# Mutations in a minibinder against D-aminoacyl-tRNA deacylase

The target is a Bacillota D-aminoacyl-tRNA deacylase, an enzyme that removes D-amino acids from mischarged tRNAs. The site comprises a helix bearing hydrophobic and charged side chains, nearby loops and the C-terminal tail.

Target sequence: MKIIIQRVLSAECVVDGVTSGKIDRGLLVFVGVEEDDTDCDLLIAVKKIPEVRIFKDENGKISLSASDIGGSILLISNFTLCGSVKHGRRPDFISAAKAEKAKEYYDRLIDLISEKLPVQTGVFGASMKITAVNDGPVNIIIYTKEM

Starting binder: GIAQLKKMLKQIPRNIANAIKNAIELVEYKLDQIEETARETGDQDEIADLRKQLREGIEDFFEDVRDFILHYIQVSKELKAAQ

A model of the two together, with the target as the first chain:
Amino acid sequence: MKIIIQRVLSAECVVDGVTSGKIDRGLLVFVGVEEDDTDCDLLIAVKKIPEVRIFKDENGKISLSASDIGGSILLISNFTLCGSVKHGRRPDFISAAKAEKAKEYYDRLIDLISEKLPVQTGVFGASMKITAVNDGPVNIIIYTKEM
Amino acid sequence: GIAQLKKMLKQIPRNIANAIKNAIELVEYKLDQIEETARETGDQDEIADLRKQLREGIEDFFEDVRDFILHYIQVSKELKAAQ
């Protein structure tokens, strides 16, 4: 499972002119589910996303998680994170999960993270227009297979 | 399904091995940063913060390994019940 985490002052996802999800200060999170993902990968993501320490404390040090500050998460399904240009300039998506598995894992990720923090969402499989105010920037890449 | 459970019993030991490797790298890297700071500036507040970061990373490692072991035990029980 491939994950990008962005520290944001705000983020919003719009589908067909309608807001699907909007957050203030928190995390914009993109998730690419891989065909070989299991509950092991899902549970790593559920633990890491709320707990990654990328927010400033009272002394200006990056030491606080989204959980520590009570931040919100905008969680976006994004299979193109599984894209590789290793074999040329045209991306291949060989490792990406099929739609049924990707949707199942995305829905379970929403449910499990929502037990910890407020979660807003995109629309699975939709063309999404996403706006964000990056704070920093601070961007973290997680690959669950390396963890 | 049975096939996923068998796959997970192979994955969890790899997750533990990765956690161990990453913890060793953390210790080495943070000790080098502490030594460099002590030599270059002697900034005790920065050294204290680096030591706090090292402690947090070690605590996170033990928590992650505990969770992996508990998950391995649970998956093993589920596989036995399915067979």

Binder helix 1 lies against target T38, C40, E146 and M147. Helix 2 covers target L43 and I44 and presents carboxylates to K47, K48, R53 and K61.

All structures and outcomes here are computed predictions, untested by experiment. Each candidate adds binder mutations to the reference, the best design so far, and is compared with it.

## K7T+E56D+F68H

K7T+E56D+F68H is predicted to be deleterious. The shorter T7 loses a hydrogen bond to the target D36 backbone, H68 only grazes target I44, and binder N15 leaves target M147. A new salt bridge from D56 to target R53 apparently does not compensate.

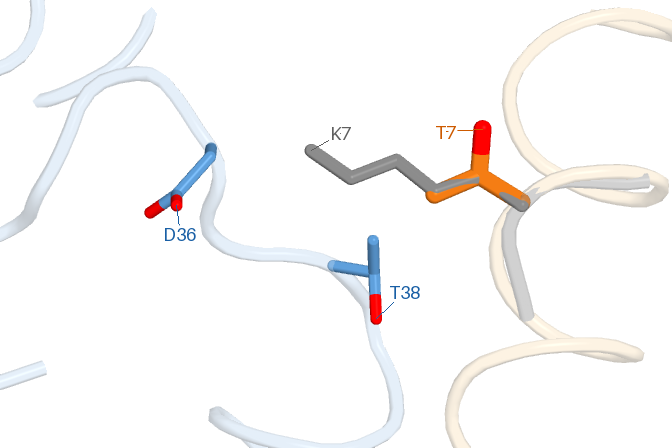
K7T near target D36 and T38, with the old side chain gray, the new one orange and target residues blue. Here and below, any dashes link polar atoms that lie close in one sampled model; the description keeps to bonds found in a majority of the models.

## A19K+D64N+F68W

Predicted affinity decreases sharply with A19K+D64N+F68W, and no reliable pose emerges. D64N removes the charge that pairs with target K47 and K48, while tryptophan may be too bulky against target I44. Binder A19 has no stable contact to lose.

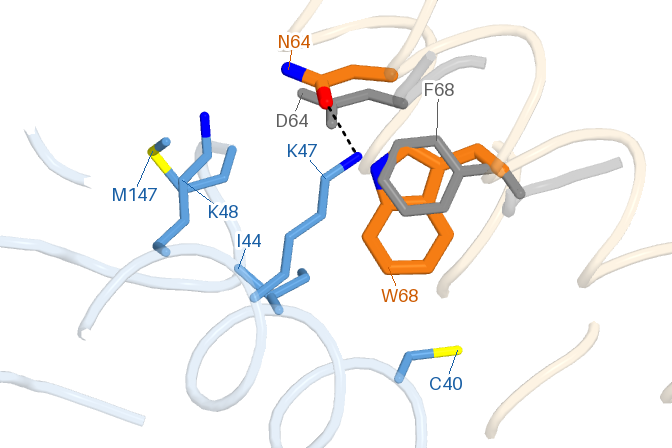
D64N+F68W with target I44, K47 and K48.

## K7H+E63Y+H71I

K7H+E63Y+H71I ranks far lower. Its placement is uncertain, but tyrosine cannot keep the E63 salt bridge to target K47. The other mutations may disturb the contacts of K7 with target D36 and of H71 with target C40 and L43.

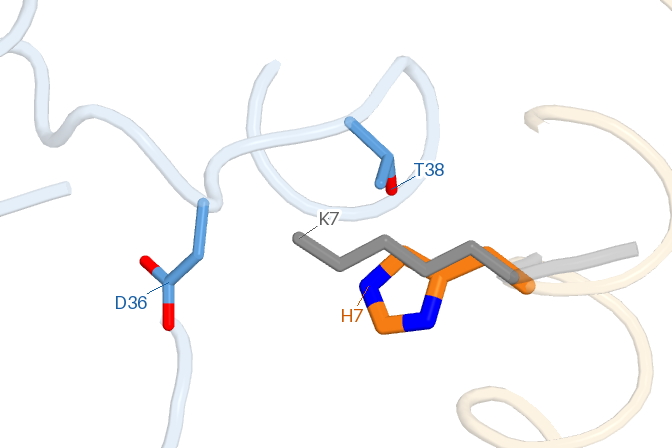
K7H beside target D36 and T38.

## I12L+E56Y+E63P

The modelled interaction gets much weaker with I12L+E56Y+E63P, leaving the pose unresolved. Proline removes the salt bridge to target K47 and, lacking a backbone NH, probably distorts helix 2. The changes beside target C40 and R53 may also contribute.

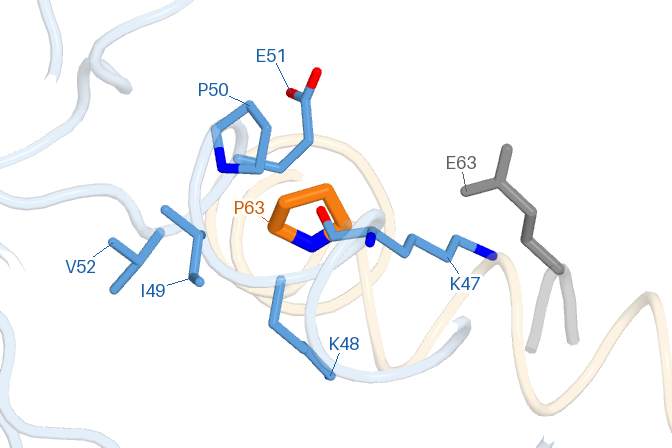
E63P overlaid on the reference pose, near target K47 and K48.

## Q11N+N22Y+E56D

Q11N+N22Y+E56D is predicted to be strongly deleterious and gives no dependable complex. In the reference, Q11 hydrogen-bonds to target T38 and D41, which asparagine, one methylene shorter, may fail to reach. Binder N22 and E56 make only marginal contacts there.

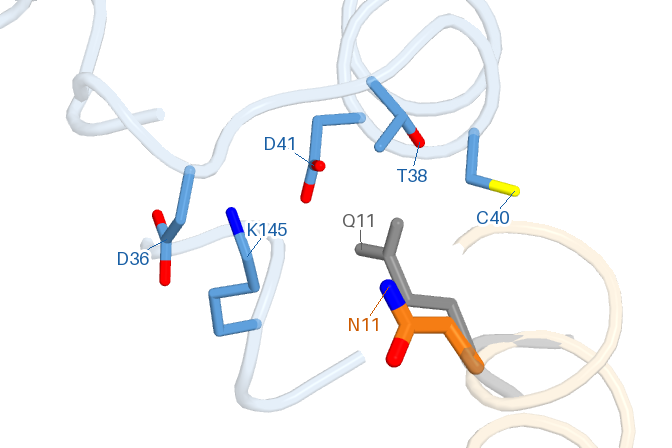
Q11N overlaid on the reference pose, near target T38 and D41.

## N15W+F68L+S76A

With N15W+F68L+S76A, the candidate ranks far lower and cannot be placed reliably. Tryptophan may crowd the spot where N15 meets target M147, and leucine may cover target I44 less fully than phenylalanine. Binder S76 has no regular target partner.

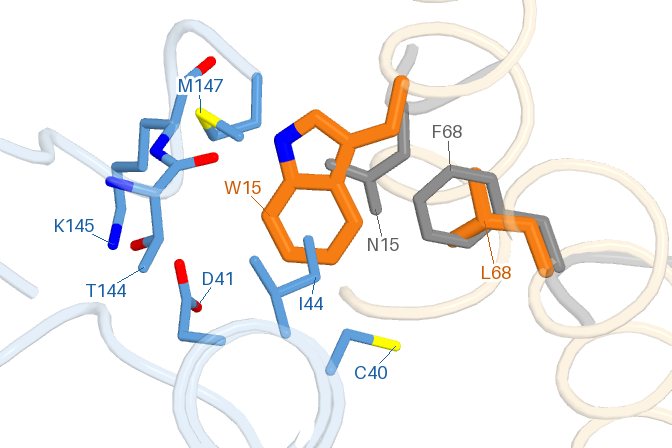
N15W+F68L with target I44 and M147.

## N18F+F68H

N18F+F68H greatly decreases predicted affinity. In the reference, N18 rests against target E146 and M147, and F68 against target I44. Without a trustworthy new pose, the contacts do not explain the loss.

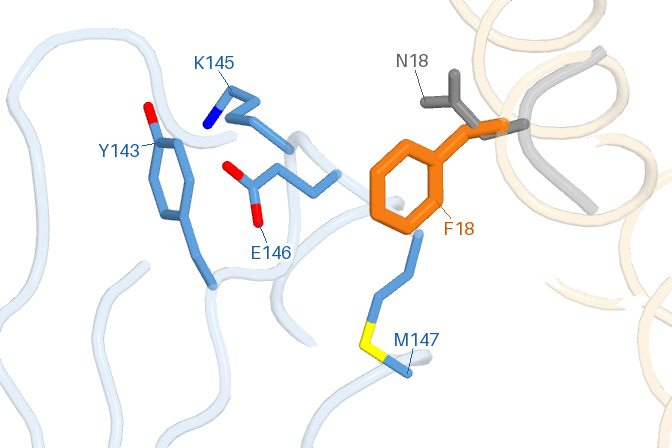
N18F overlaid on the reference pose, near target E146 and M147.

## N18F+E63S+H71M

N18F+E63S+H71M is predicted to be beneficial and becomes the reference. F18 still meets target E146 and M147, now with a larger nonpolar surface. S63 exchanges the salt bridge to target K47 for hydrogen bonds, including a backbone one. Flexible, hydrophobic M71 plausibly suits target C40 and L43, which histidine also contacts. No single mutation can take the credit.

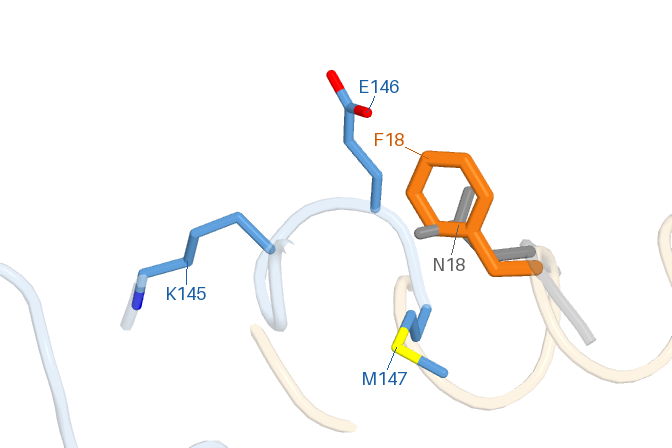
N18F against target K145, E146 and M147.

## Q11E+R14V+D60E

Q11E+R14V+D60E makes the modelled interaction much weaker. E11 keeps the hydrogen bond to target T38 and gains a salt bridge to target K145, but puts negative charge beside its former partner, target D41, a likely source of repulsion. V14 remains off the interface. E60 still pairs with target R53, although binder E56 loses its packing there.

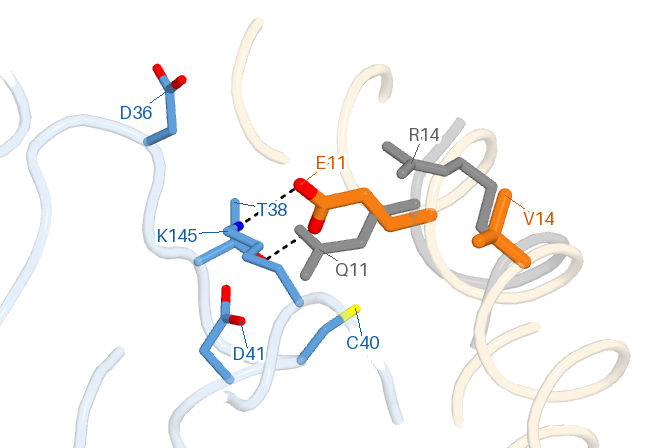
Q11E+R14V with target T38, D41 and K145.

## K7Y+N15F+D64W

A large decrease in predicted affinity follows K7Y+N15F+D64W, with no clear binding mode. Aromatic residues cannot reproduce the reference's salt bridges from K7 to target D36 and from D64 to target K47 and K48. F15 also adds bulk near target M147.

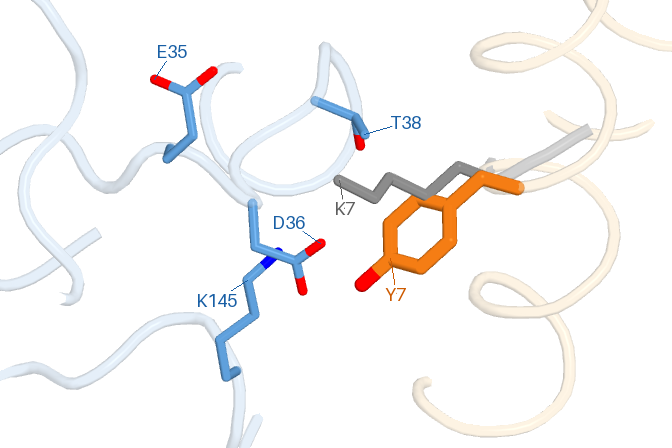
K7Y overlaid on the reference pose, near target D36 and T38.

## I12T+D49P+D60E

I12T+D49P+D60E ranks far lower, and its pose is undetermined. Threonine brings polarity to the contact with target C40, proline may disrupt helix 2 near target K61, and glutamate lengthens the partner of target R53. Any of these could contribute.

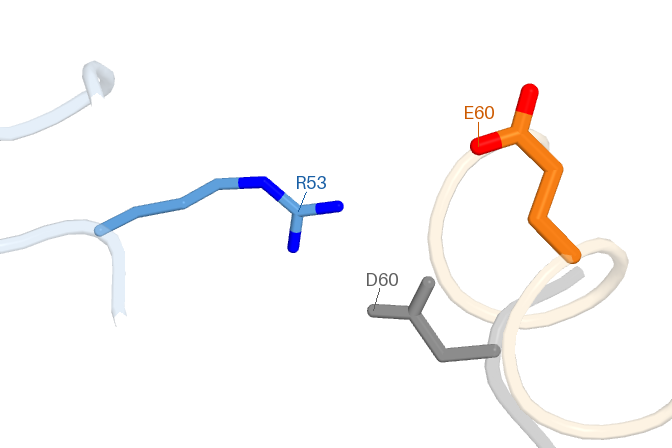
D60E overlaid on the reference pose, beside target R53.

## Q53E+F68H

Predicted affinity increases with Q53E+F68H, and both mutations are carried forward. H68 preserves ring packing against target I44 and adds a hydrogen bond to the target M147 backbone, which a phenyl ring cannot form. Binder N15 and N22 gain hydrogen bonds to the backbones of target T144 and E146, respectively, while F18 loses packing with target M147 and E56 with target R53.

E53 makes no persistent contact. Since F68H also occurs in two lower-ranked candidates, its value seems to depend on the surrounding sequence.

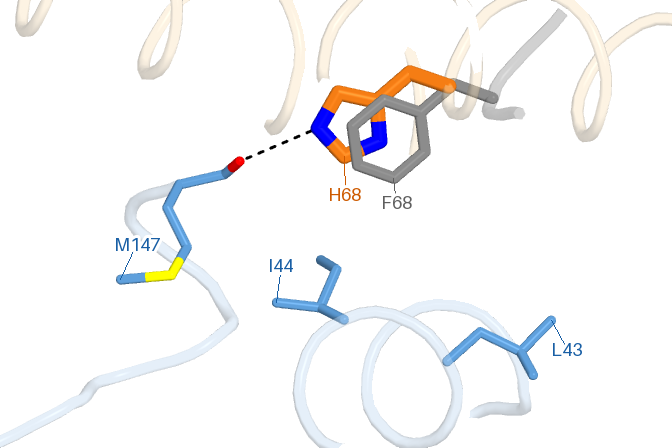
F68H with target L43, I44 and M147.

## F18M+N22Q+E56N

F18M+N22Q+E56N is predicted to be highly deleterious, with no credible pose. It alters both the ring resting on target E146 and the amide bonded to that residue's backbone, possibly loosening the hold on the tail. Binder E56 only brushes target R53 in the reference.

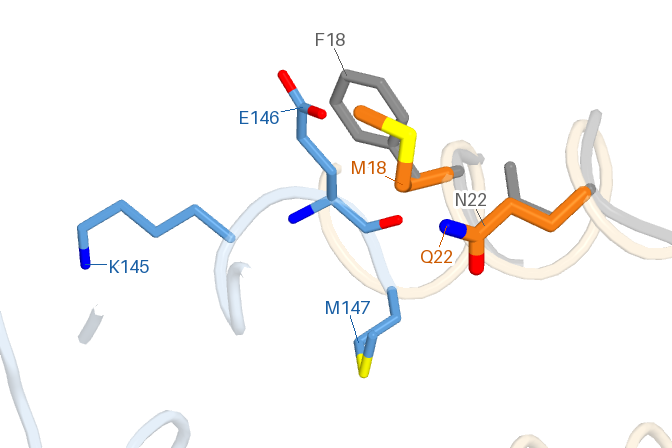
F18M+N22Q overlaid on the reference pose, near target E146.

## L26F+D49Q+E56V

The modelled interaction gets stronger with L26F+D49Q+E56V, which becomes the reference. Q49 packs against target K61 in place of the D49 salt bridge, and binder E46 takes over the charge pairing, an arrangement that may hold the lysine better. F26 has no lasting target contact and V56 scarcely reaches target R53, so their contributions are unclear.

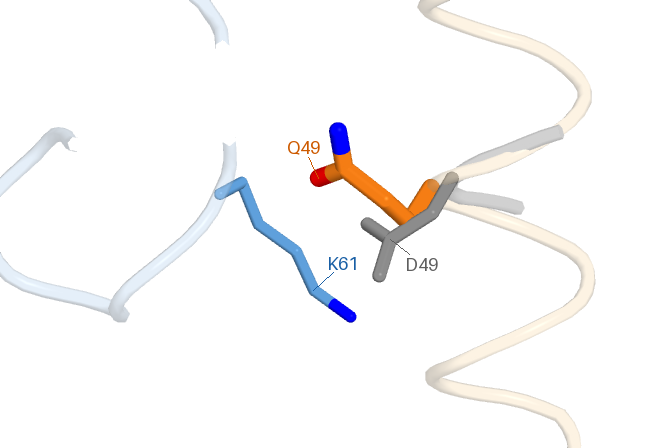
D49Q beside target K61.

## Q4N+I12F+D60Q

Q4N+I12F+D60Q ranks far lower and lacks a reliable pose. Neutral Q60 cannot form the salt bridge to target R53. N4 may be too short to hydrogen-bond to target Y105, and F12 may crowd target C40.

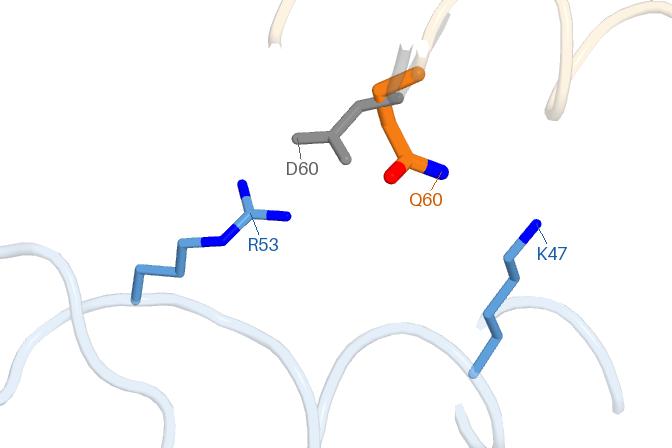
D60Q overlaid on the reference pose, near target K47 and R53.

## N15M+F18N

Predicted affinity decreases steeply with N15M+F18N. M15 cannot keep the side-chain hydrogen bond to the target T144 backbone and settles against target C40 and I44, while N18 only skims the tail. Binder N22 and H68 also lose their hydrogen bonds to the tail, and H68 leaves target I44, suggesting that these contacts support one another.

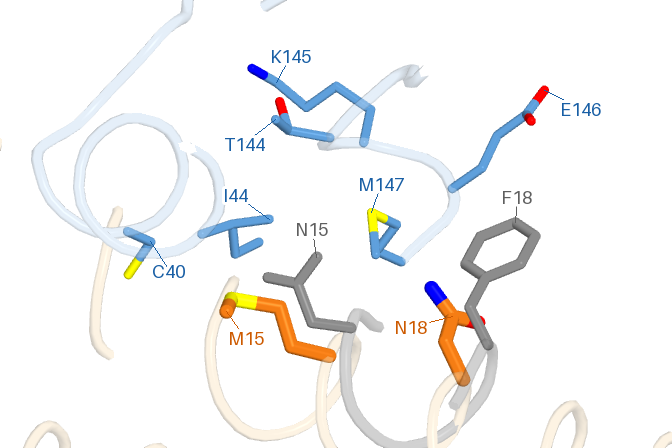
N15M+F18N with target C40, I44, T144 and E146.

## K7R+Q11M+N15Y

For K7R+Q11M+N15Y, the modelled interaction is much weaker and the pose uncertain. R7 conserves the charge near target T38. The other mutations remove amides that hydrogen-bond to target T38, D41 and T144, which is perhaps the greater cost.

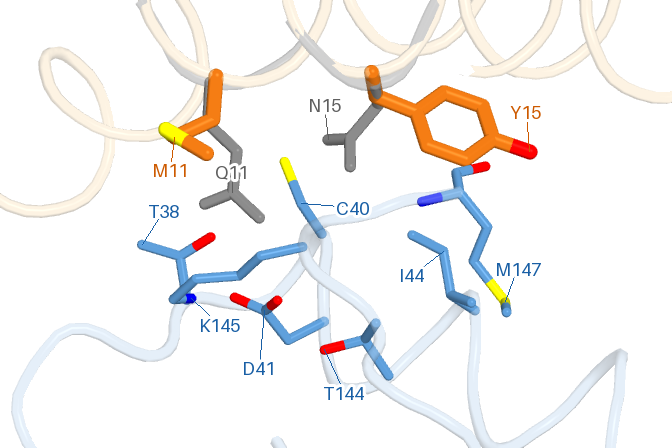
N15Y+Q11M overlaid on the reference pose, near target T38, D41 and T144.

## N15Q+F18Q+A82L

N15Q+F18Q+A82L is predicted to be strongly deleterious. Both glutamines touch the tail, but the hydrogen bonds from position 15 to target T144 and from binder H68 to target M147 disappear. Retaining an amide at position 15 appears insufficient in this combination. L82 stays away from the interface.

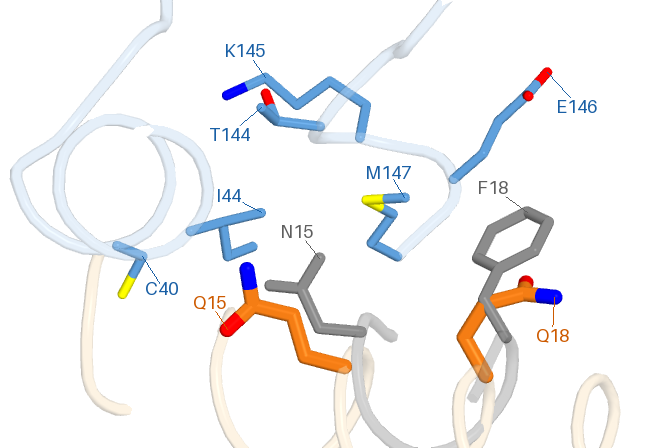
N15Q+F18Q with target T144, E146 and M147.

## K7Q+S63N

K7Q+S63N ranks far lower, with no well-defined complex. The larger asparagine may not reproduce the hydrogen bonds between S63 and target K47, while Q7 removes a positive charge beside target T38 and its acidic neighbors.

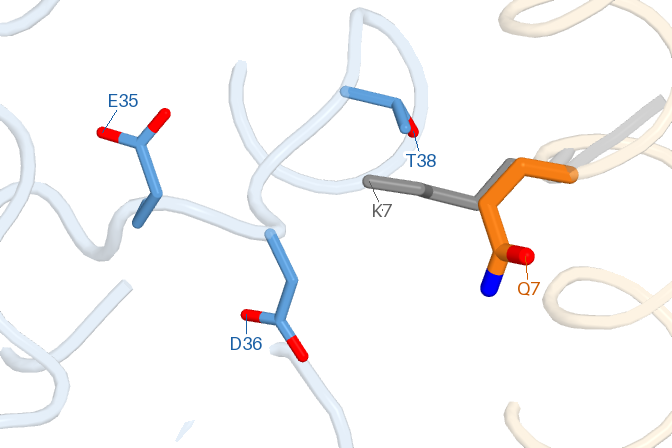
K7Q overlaid on the reference pose, near target D36 and T38.

## Final design and target preferences

The best design carries N18F+L26F+D49Q+Q53E+E56V+E63S+F68H+M71, the last arising from H71M. It ranks far higher than the start, and its interface is predicted with confidence.

Final binder: GIAQLKKMLKQIPRNIAFAIKNAIEFVEYKLDQIEETARETGDQDEIAQLRKELRVGIEDFFSDVRDHILMYIQVSKELKAAQ

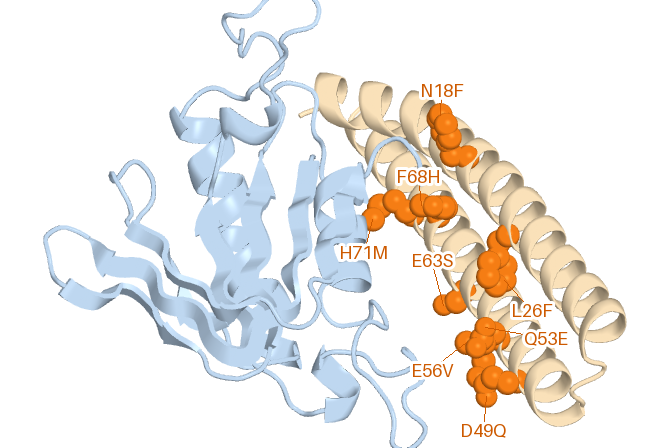
The final complex, with the target pale blue, the binder pale orange and side chains that differ from the start as orange spheres.

On binder helix 1, the predictions favor amides at Q4 for target Y105 and Q11 for target T38 and D41, with nonpolar M8 and I12 against target C40. The target's tail is best served by hydrogen bonds to its backbone from binder N15, N22 and H68, alongside aromatic F18.

On helix 2, they favor H68 and M71 over target I44 and L43, and a small, polar S63 beside target K47. Carboxylates match the target's basic residues: binder D64 and D67 pair with K47, D64 also with K48, D60 with R53, and E46 with K61.

The predictions disfavor candidates with helical prolines, neutral residues at binder positions 60 or 64, an acid facing target D41, or larger replacements for binder N15. Because every candidate combines mutations, these preferences remain inferences about individual positions.